A binder for this site on a bacterial KilA-N DNA-binding domain-containing protein faces a mixed chemical problem: it must cover a largely nonpolar, mostly helical surface while accommodating both acidic and basic side chains around it.

Target sequence: MKITIPAEIVEERIFLIRGVKVMIDRDLAELYGVETKYLNRQVKRNIDRFPKEFMLQLSLEEKNELVTNWHRFESMKHSTKLPYGFTENGVAMLATVLRSDRAIKISIHIIKTFVKLRQVISTHKELASQLSKLEDKVDNHDSSIKAIFEAIQQLLEQPKKSRKRIGYKINER

Starting minibinder, 67 residues: MSEATKRQIRLDYRNARILKREIRILENILDTQPLGKEESAAIKTAVGMKEFDARANEIFAEWLEEQ

Predicted complex (target, then binder):
């Protein structure tokens, strides 16, 4: 099967929760063509494969924010269940526990979007870190350099799509 | 198909083979070593990520063969 999910559709389904980019379980279930209940059952059966870095459970406040701001989540309003959010690694792991080539193909498309968004943020974060280190070394009270660094950092802190290289350019915890 | 494409197909299948070998090593550790719960879970997580990467490489290679 050829997977033709527009990148824009995937990008609209990635949320920032507690500083972490995630996709919500029901959005993933829709993309995989399975029921949310089935997806969550497979996660529970394989819970050892989902450390806290791969998935989080939304708080009631976070769930309510989704329901308030996105119409497609309106049906969760009356549910007592708190949805899960999955990181890019969590999405990769979901594909393996669903045990289908279709799930893997869909996850590749989703992860490309996470990686793209992460690469953009990582590049800006790295530049901001470099500028911060240079600012700390510059001990010049009249320094237009300091003013320039602050202006650049201000521009870099605006939201951007992420960009990622496979597994090596990581200088983060 | 181009020689560059043929080379990429070979590399993708080679990468998958290497990952599958690594999976076998990790699975043998799971089967034969006295592991704590946290250690076992970490290895299972690593196996799952390598399974994804291996199958992704194969899928890309198969897609290239169909072009």
């Amino acid at each position: 099967m050829k997977i033709t999910i527009p990148a824009e559709i995937v990008e609209e389904r990635i949320f920032l929760i507690r500083g972490v980019k995630v996709m919500i379980d029901r959005d993933l279930a829709e993309l995989y063509g399975v029921e949310t209940k089935y997806l969550n059952r497979q996660v529970k059966r394989n819970i050892d494969r989902f450390p806290k870095e791969f998935m989080l459970q939304l708080s009631l406040e976070e769930k309510n924010e989704l329901v308030t701001n996105w119409h497609r989540f309106e049906s969760m309003k009356h549910s007592t269940k708190l949805p899960y959010g999955f990181t890019e690694n969590g999405v990769a792991m979901l594909a393996t526990v669903l045990r289908s080539d279709r799930a893997i193909k869909i996850s590749i498309h989703i992860i490309k979007t996470f990686v793209k968004l992460r690469q953009v943020i990582s590049t800006h974060k790295e530049l901001a870190s470099q500028l911060s280190k240079l600012e700390d070394k510059v001990d010049n009270h009249d320094s237009s350099i300091k003013a320039i660094f602050e202006a650049i950092q201000q521009l870099l802190e605006q939201p951007k799509k992420s960009r990622k290289r496979i597994g090596y350019k990581i200088n983060e915890r | 198909m181009s020689e560059a494409t043929k080379r990429q197909i070979r590399l993708d299948y080679r990468n998958a083979r290497i990952l599958k070998r690594e999976i076998r090593i990790l699975e043998n550790i799971l089967d034969t070593q006295p592991l704590g719960k946290e250690e076992s879970a970490a290895i299972k997580t690593a196996v799952g990520m390598k399974e994804f990467d291996a199958r992704a490489n194969e899928i890309f290679a198969e897609w290239l063969e169909e072009q």

All structures and binding outcomes here are computed predictions, not laboratory measurements.

The starting binder meets the site with its second helix. Each design mutates the incumbent, the best design so far. Residues belong to the binder unless marked as the target's.

## Design 1

Problem: Q8 in the first helix, and N57 and W63 in the second, have no consistent target partners. Are Q8→K, N57→H and W63→E bad news for binding?

Solution: No, good news: predicted binding rises, and this becomes the incumbent. The binder repositions, bringing F60 against target I108, while K8 grazes target R173 and E63 grazes target K105. The new nonpolar contact and an acid near a lysine may help, but no single mutation can take the credit.

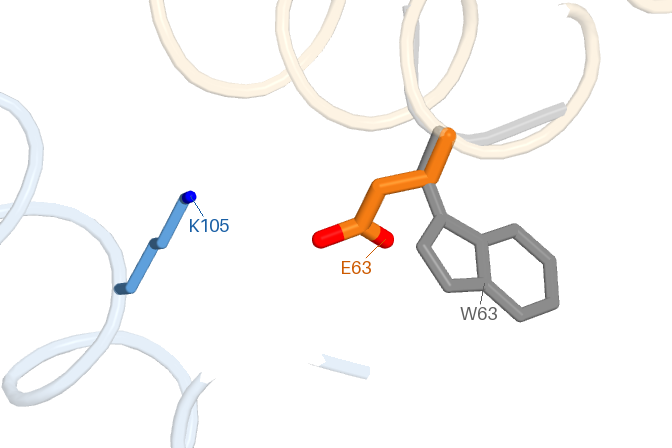
W63→E beside target K105, with the old binder overlaid on the new pose (old side chain gray, new orange, target residues blue). Throughout, dashed lines are the polar contacts of just the one model drawn; only those that persist from model to model count as bonds in the text.

## Design 2

Problem: E22, in the first helix, has no regular contact. T45, in the second, hydrogen-bonds to the backbone of target D48 and rests against target P51 and F54. In which direction do E22→Y and T45→E push binding?

Solution: Sharply downward in the prediction, so the incumbent stays. No reliable binding arrangement emerges. Glutamate lacks threonine's hydroxyl donor and would bring negative charge near target D48, a plausible cause, though E22→Y may contribute.

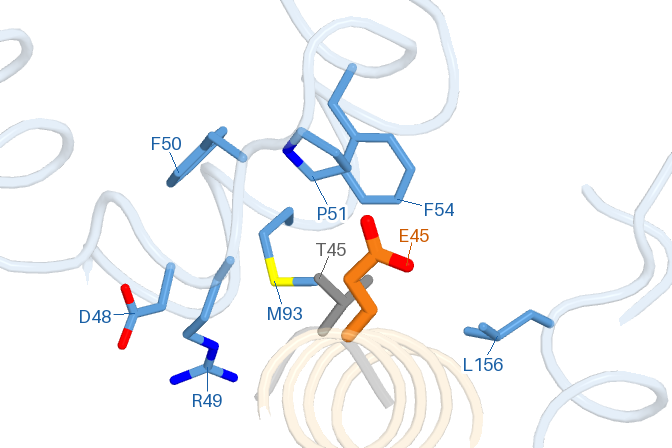
T45→E among target residues including D48, R49, P51 and F54.

## Design 3

Problem: R21 in the first helix has no lasting partner, while I59 in the second lies against target D101, I104 and K105. With R21→K and I59→V, would the complex be more or less stable?

Solution: Less stable, as modelled, and both are dropped. The binder shifts, with K21 still unengaged. V59 keeps target K105 but trades target D101 and I104 for I108. Valine, one carbon smaller, may fill this spot less well.

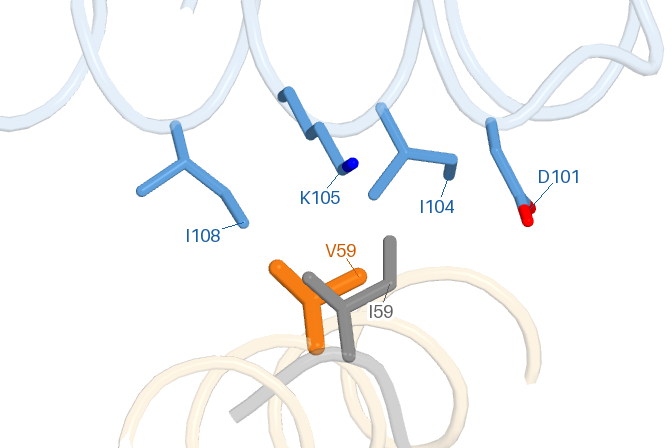
I59→V with target D101, I104, K105 and I108.

## Design 4

Problem: A46, in the second helix, touches target I152. Neither H57 nor the loop residue L35 holds a contact. Would L35→Y, A46→I and H57→T make binding worse or better?

Solution: Much worse, by prediction, and the incumbent stands. I46 still meets target I152, and Y35 and T57 find no partners. Target T96 loses its contact with E51 and its hydrogen bond to the G48 backbone. Stiff, branched isoleucine might disturb how the helix sits, but the cause is not isolated.

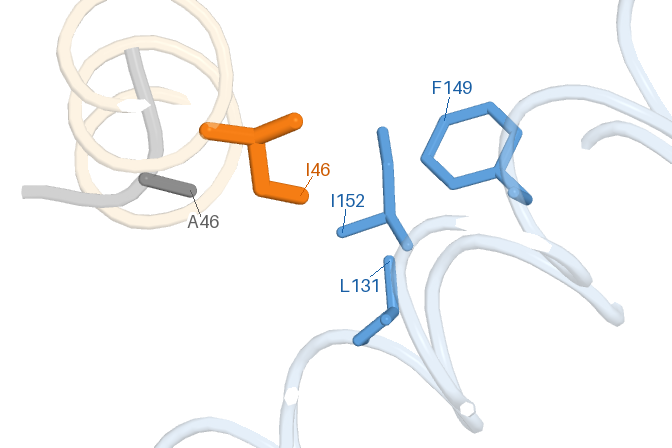
A46→I with target L131, F149 and I152.

## Design 5

Problem: Neither E22 nor the second helix's I43 consistently touches the target. Are E22→F and I43→L a good idea or a bad idea for binding?

Solution: A bad idea: predicted binding drops steeply, and neither is kept. The binder cannot be placed with confidence, which the old contacts do not explain. As in design 2, position 22 exchanges its charge for an aromatic ring, making it a suspect.

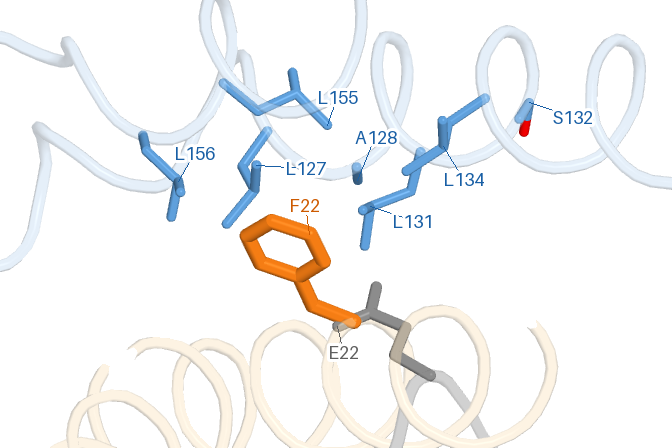
E22→F with target residues including L127, L131, L134 and L155.

## Design 6

Problem: E22 is unengaged, and I59 contacts target D101, I104 and K105. Is E22→A with I59→V a gain or a loss for binding?

Solution: A predicted loss, leaving the incumbent in place. V59 again meets target K105 and I108. As the binder moves, A22 reaches target L131, and L19, I25 and E39 reach target H124, E135 and F149 respectively. Added contacts thus need not improve a design. I59→V, shared with design 3, is the likeliest liability.

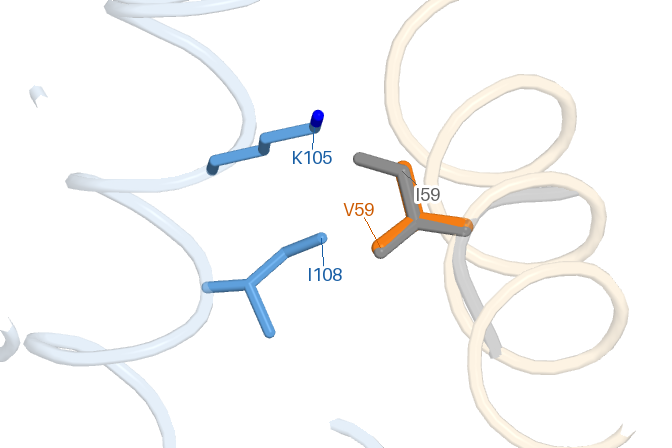
I59→V with target K105 and I108, the old binder overlaid on the new pose.

## Design 7

Problem: R21 has no regular partner, whereas F52 in the second helix nestles among target A92, A95, I104, S107, I108 and I111. Are R21→Y and F52→L bad news for binding?

Solution: Yes, predicted binding suffers badly, and both are discarded. No dependable bound structure appears. Leucine preserves nonpolar character but probably cannot fill this pocket as the broad phenyl ring does. An effect of R21→Y remains possible.

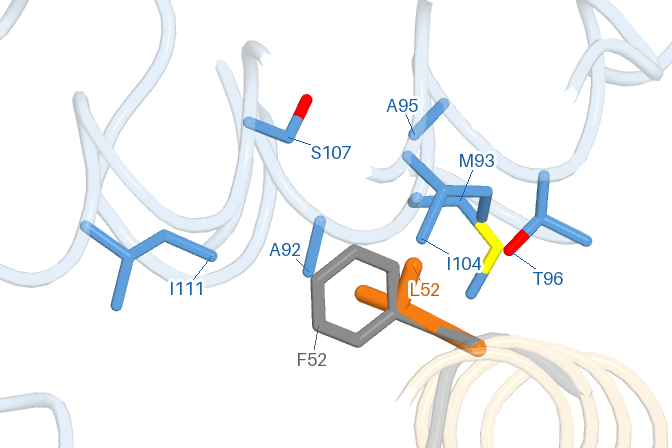
F52→L overlaid on the earlier pose, with target residues including A92, A95, I104 and I111.

## Design 8

Problem: I18 in the first helix and E66 near the end of the second lack persistent contacts. In which direction do I18→M and E66→R push binding?

Solution: Downward, as computed, so the incumbent remains. In the shifted complex, M18 has no partner and R66 comes near target K105. Repulsion between these positive charges may account for the decline, though the mutations are not separated.

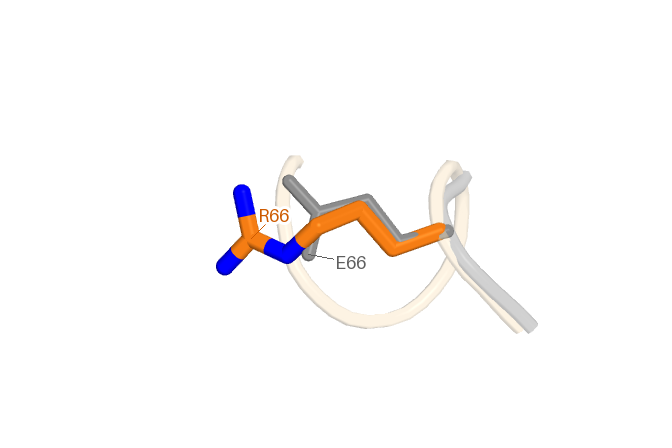
E66→R, the old binder overlaid on the new pose, with no target residue near enough to draw.

## Design 9

Problem: A41, early in the second helix, leans on target D48, and R21 is unengaged. With R21→K and A41→P, would the complex be more or less stable?

Solution: About equally stable in the prediction, and the incumbent is retained. Despite some movement, P41 keeps the contact with target D48, while K21 brushes target E135. Proline is often tolerated near a helix's start, which may apply here. The apparent tolerance of R21→K also points toward I59→V as the trouble in design 3.

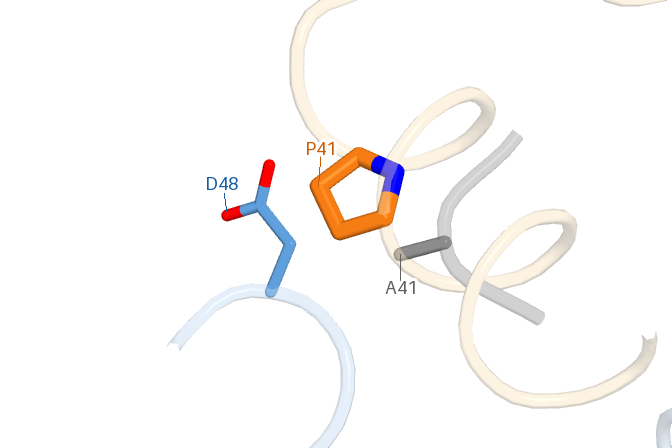
A41→P beside target D48.

## Design 10

Problem: D12 in the first helix holds no contact. M49 in the second fits against target F54, N89, A92 and M93. Would D12→T and M49→W make binding worse or better?

Solution: Far worse, as modelled, and neither is carried forward. The binder's placement becomes uncertain. A rigid indole is probably too bulky for a space that flexible methionine can follow, although D12→T could share the blame.

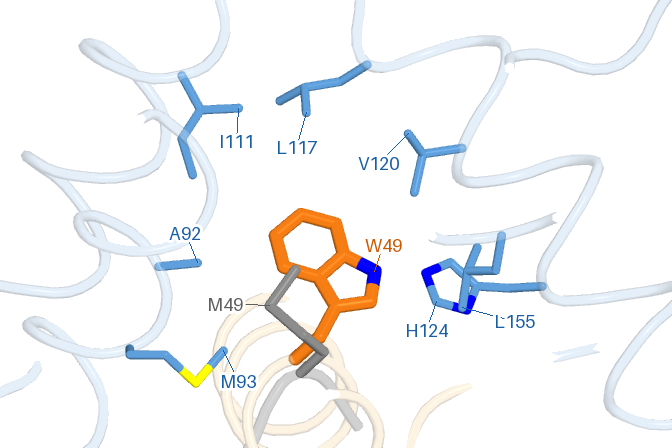
M49→W with target residues including A92, M93 and I111.

## Design 11

Problem: T45 hydrogen-bonds to the backbone of target D48, and F52 fills the pocket around target A95 and I104. Are T45→E and F52→L a good idea or a bad idea?

Solution: A bad idea: expected affinity falls sharply, and the incumbent holds. No convincing complex results. The loss recurs without the first-helix mutations of designs 2 and 7, suggesting that at least one of these interface side chains is crucial.

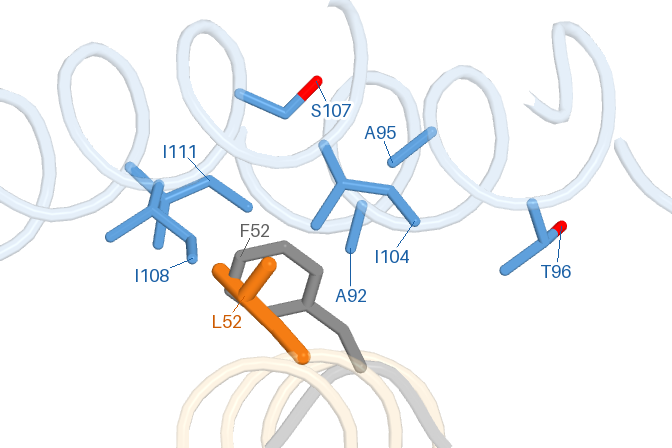
F52→L with target residues including A92, A95, I104 and I108.

## Design 12

Problem: I43 has no lasting partner, and A46 touches target I152. Is I43→T with A46→Q a gain or a loss for binding?

Solution: A predicted gain, and both join the incumbent. The binder resettles, with neither new residue regularly touching the target. G48 and E51 lose their links to target T96, so that same loss is unlikely to explain design 4 alone. Polar side chains may suit these positions if they face water, but the contacts do not explain the gain.

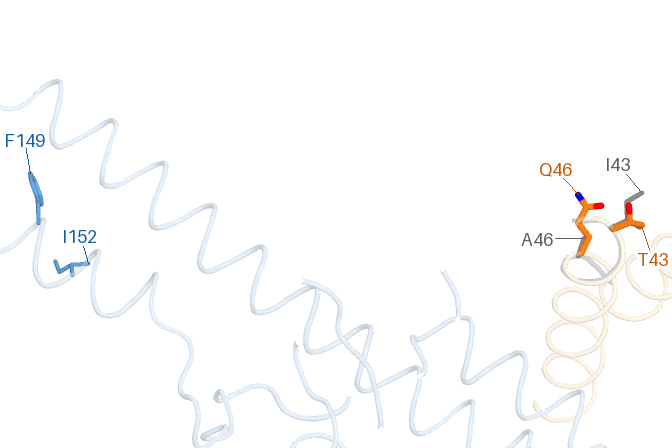
I43→T and A46→Q with target F149 and I152.

## Design 13

Problem: Neither E22 nor D53, in the second helix, maintains a target contact. Are E22→Q and D53→N bad news for binding?

Solution: Yes, computed binding suffers greatly, and the pair is rejected. No trustworthy arrangement is found. Each mutation turns an acid into an amide of similar size, so charge may matter, but the contacts offer no explanation.

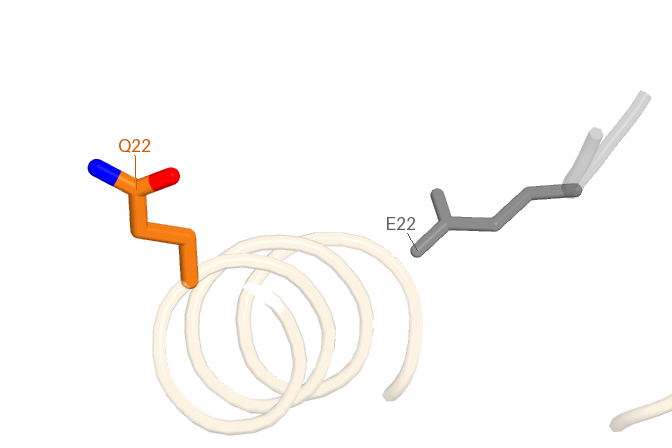
E22→Q overlaid on the earlier pose, with no target residue near enough to draw.

## Design 14

Problem: T45 engages target D48, P51 and F54; F60, in the second helix, rests on target I108; and E66 has no partner. In which direction do T45→F, F60→I and E66→L push binding?

Solution: Steeply downward, by prediction, so the incumbent stays. The binder has no well-defined position. Phenylalanine at 45 would remove the hydrogen bond and might crowd the site. A need for the hydroxyl fits the T45→E designs too, though other mutations accompany every case.

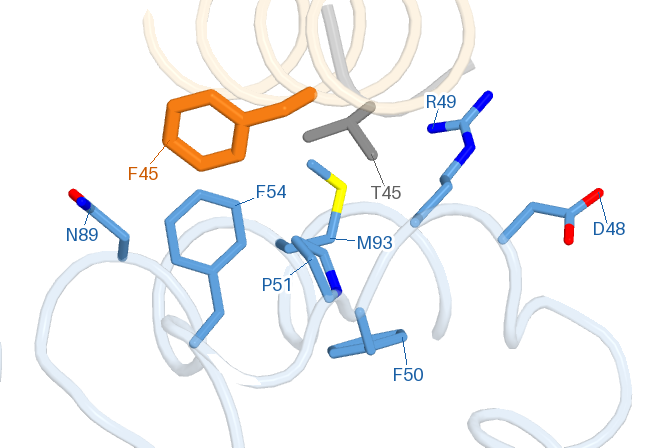
T45→F with target residues including D48, P51 and F54.

## Design 15

Problem: M49 lies against target F54 and M93, while F52 occupies the neighbouring pocket by target I104 and I111. With M49→F and F52→V, would the complex be more or less stable?

Solution: Much less stable, as computed, and both are dropped. No reliable fit emerges. Both positions remain hydrophobic, so shape probably matters: a ring may be too rigid at 49, and valine too small at 52.

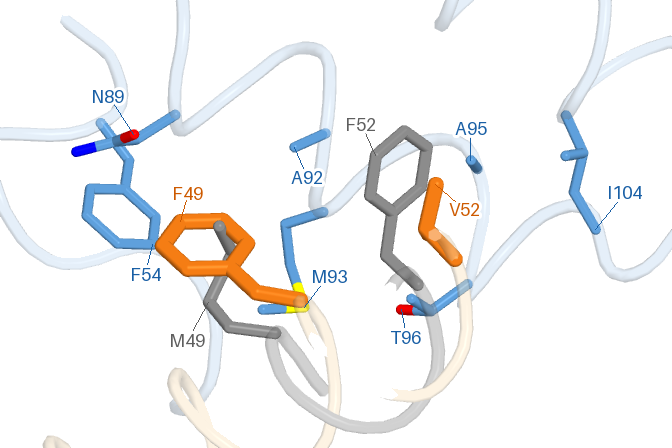
M49→F and F52→V with target residues including F54, A92, M93 and I104.

## Design 16

Problem: M1, at the binder's N-terminus, is unengaged, and F60 touches target I108. Would M1→P and F60→E make binding worse or better?

Solution: Neither: predicted binding is about level, and the incumbent is kept. P1 and E60 make no lasting contacts. The ring's contact with target I108 seems dispensable, at least in this pairing.

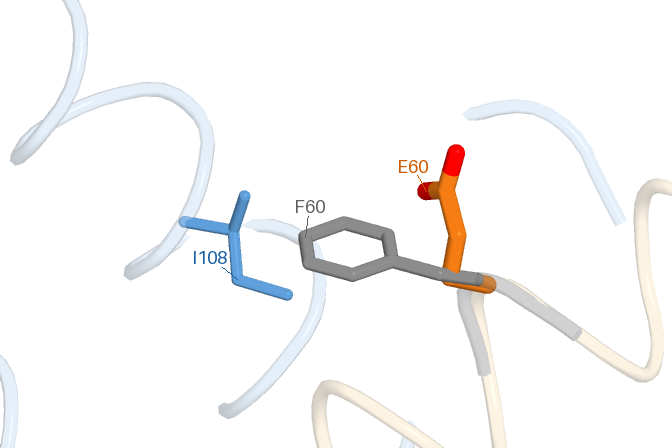
F60→E beside target I108.

## Design 17

Problem: M1 and D53 both lack regular target partners. Are M1→P and D53→N a good idea or a bad idea for binding?

Solution: A good idea: predicted affinity rises, and this becomes the incumbent. Neither P1 nor N53 gains a partner, so contacts leave the result unexplained. D53→N is the likelier contributor, since M1→P also appears in the neutral design 16. Its tolerance here casts suspicion on E22→Q, or the combined loss of charge, in design 13.

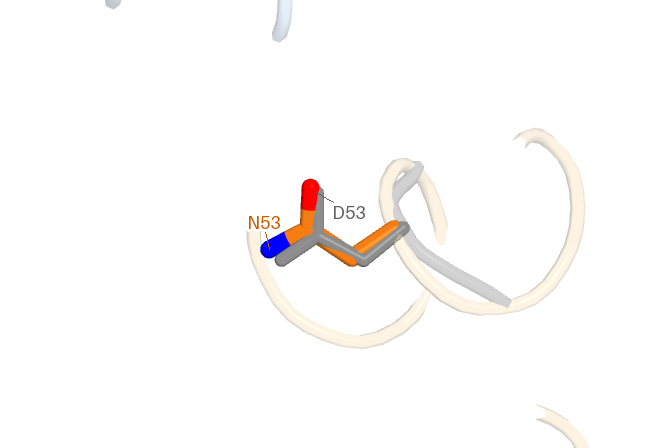
D53→N, with no target residue near enough to draw.

## Design 18

Problem: R24 in the first helix holds no contact, and F60 rests on target I108. Is R24→A with F60→V a gain or a loss for binding?

Solution: A large predicted loss, so the incumbent stands. The bound arrangement becomes unreliable. Losing the ring is an insufficient explanation, given that glutamate is tolerated at 60. Valine, like isoleucine in design 14, branches close to the backbone and may weaken the helix, or R24 may support the fold.

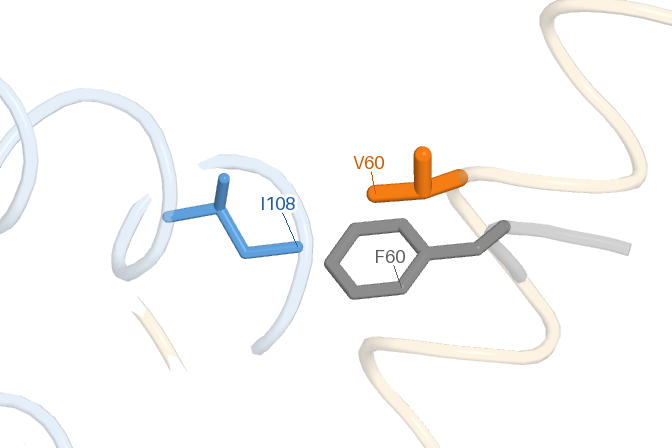
F60→V beside target I108.

## What this target wants

The overall best is design 17, predicted to bind far better than the start, with a confidently modelled interface. It carries M1→P, Q8→K, I43→T, A46→Q, D53→N, N57→H and W63→E.

Final sequence: PSEATKRKIRLDYRNARILKREIRILENILDTQPLGKEESAATKTQVGMKEFNARAHEIFAEELEEQ

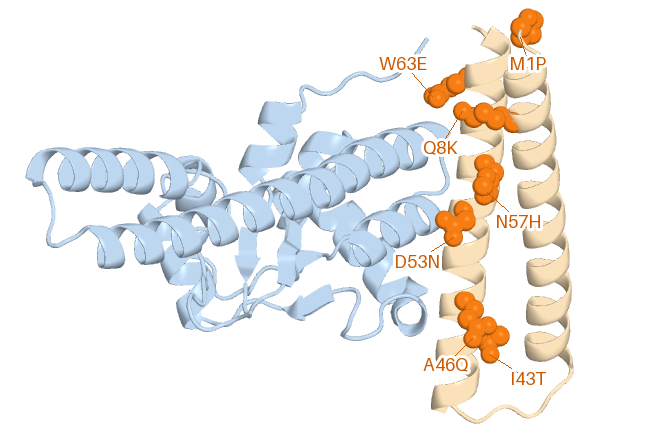
The whole final complex, with the target pale blue, the binder pale orange and side chains that differ from the start as orange spheres.

The predictions favor keeping the center of the second helix's binding face intact. That means a small hydrogen-bond donor at 45 for the backbone of target D48, flexible methionine at 49 against target F54 and M93, a phenyl ring at 52 for the pocket around target A95 and I104, and isoleucine rather than valine at 59. Around these, K44, E51 and R55 form salt bridges with target D48, R49 and D101 respectively, although no design tests them.

The predicted gains come from mutations outside this core, mostly to polar side chains, as at 43, 46, 53 and 63. The predictions disfavor glutamate or phenylalanine at 45, aromatic rings at 49, smaller side chains at 52, valine or isoleucine at 60, and positive charge near target K105. They also favor keeping E22, since every design replacing it fares worse despite its lack of direct contact. Because the mutations always come in groups, each of these preferences remains an inference.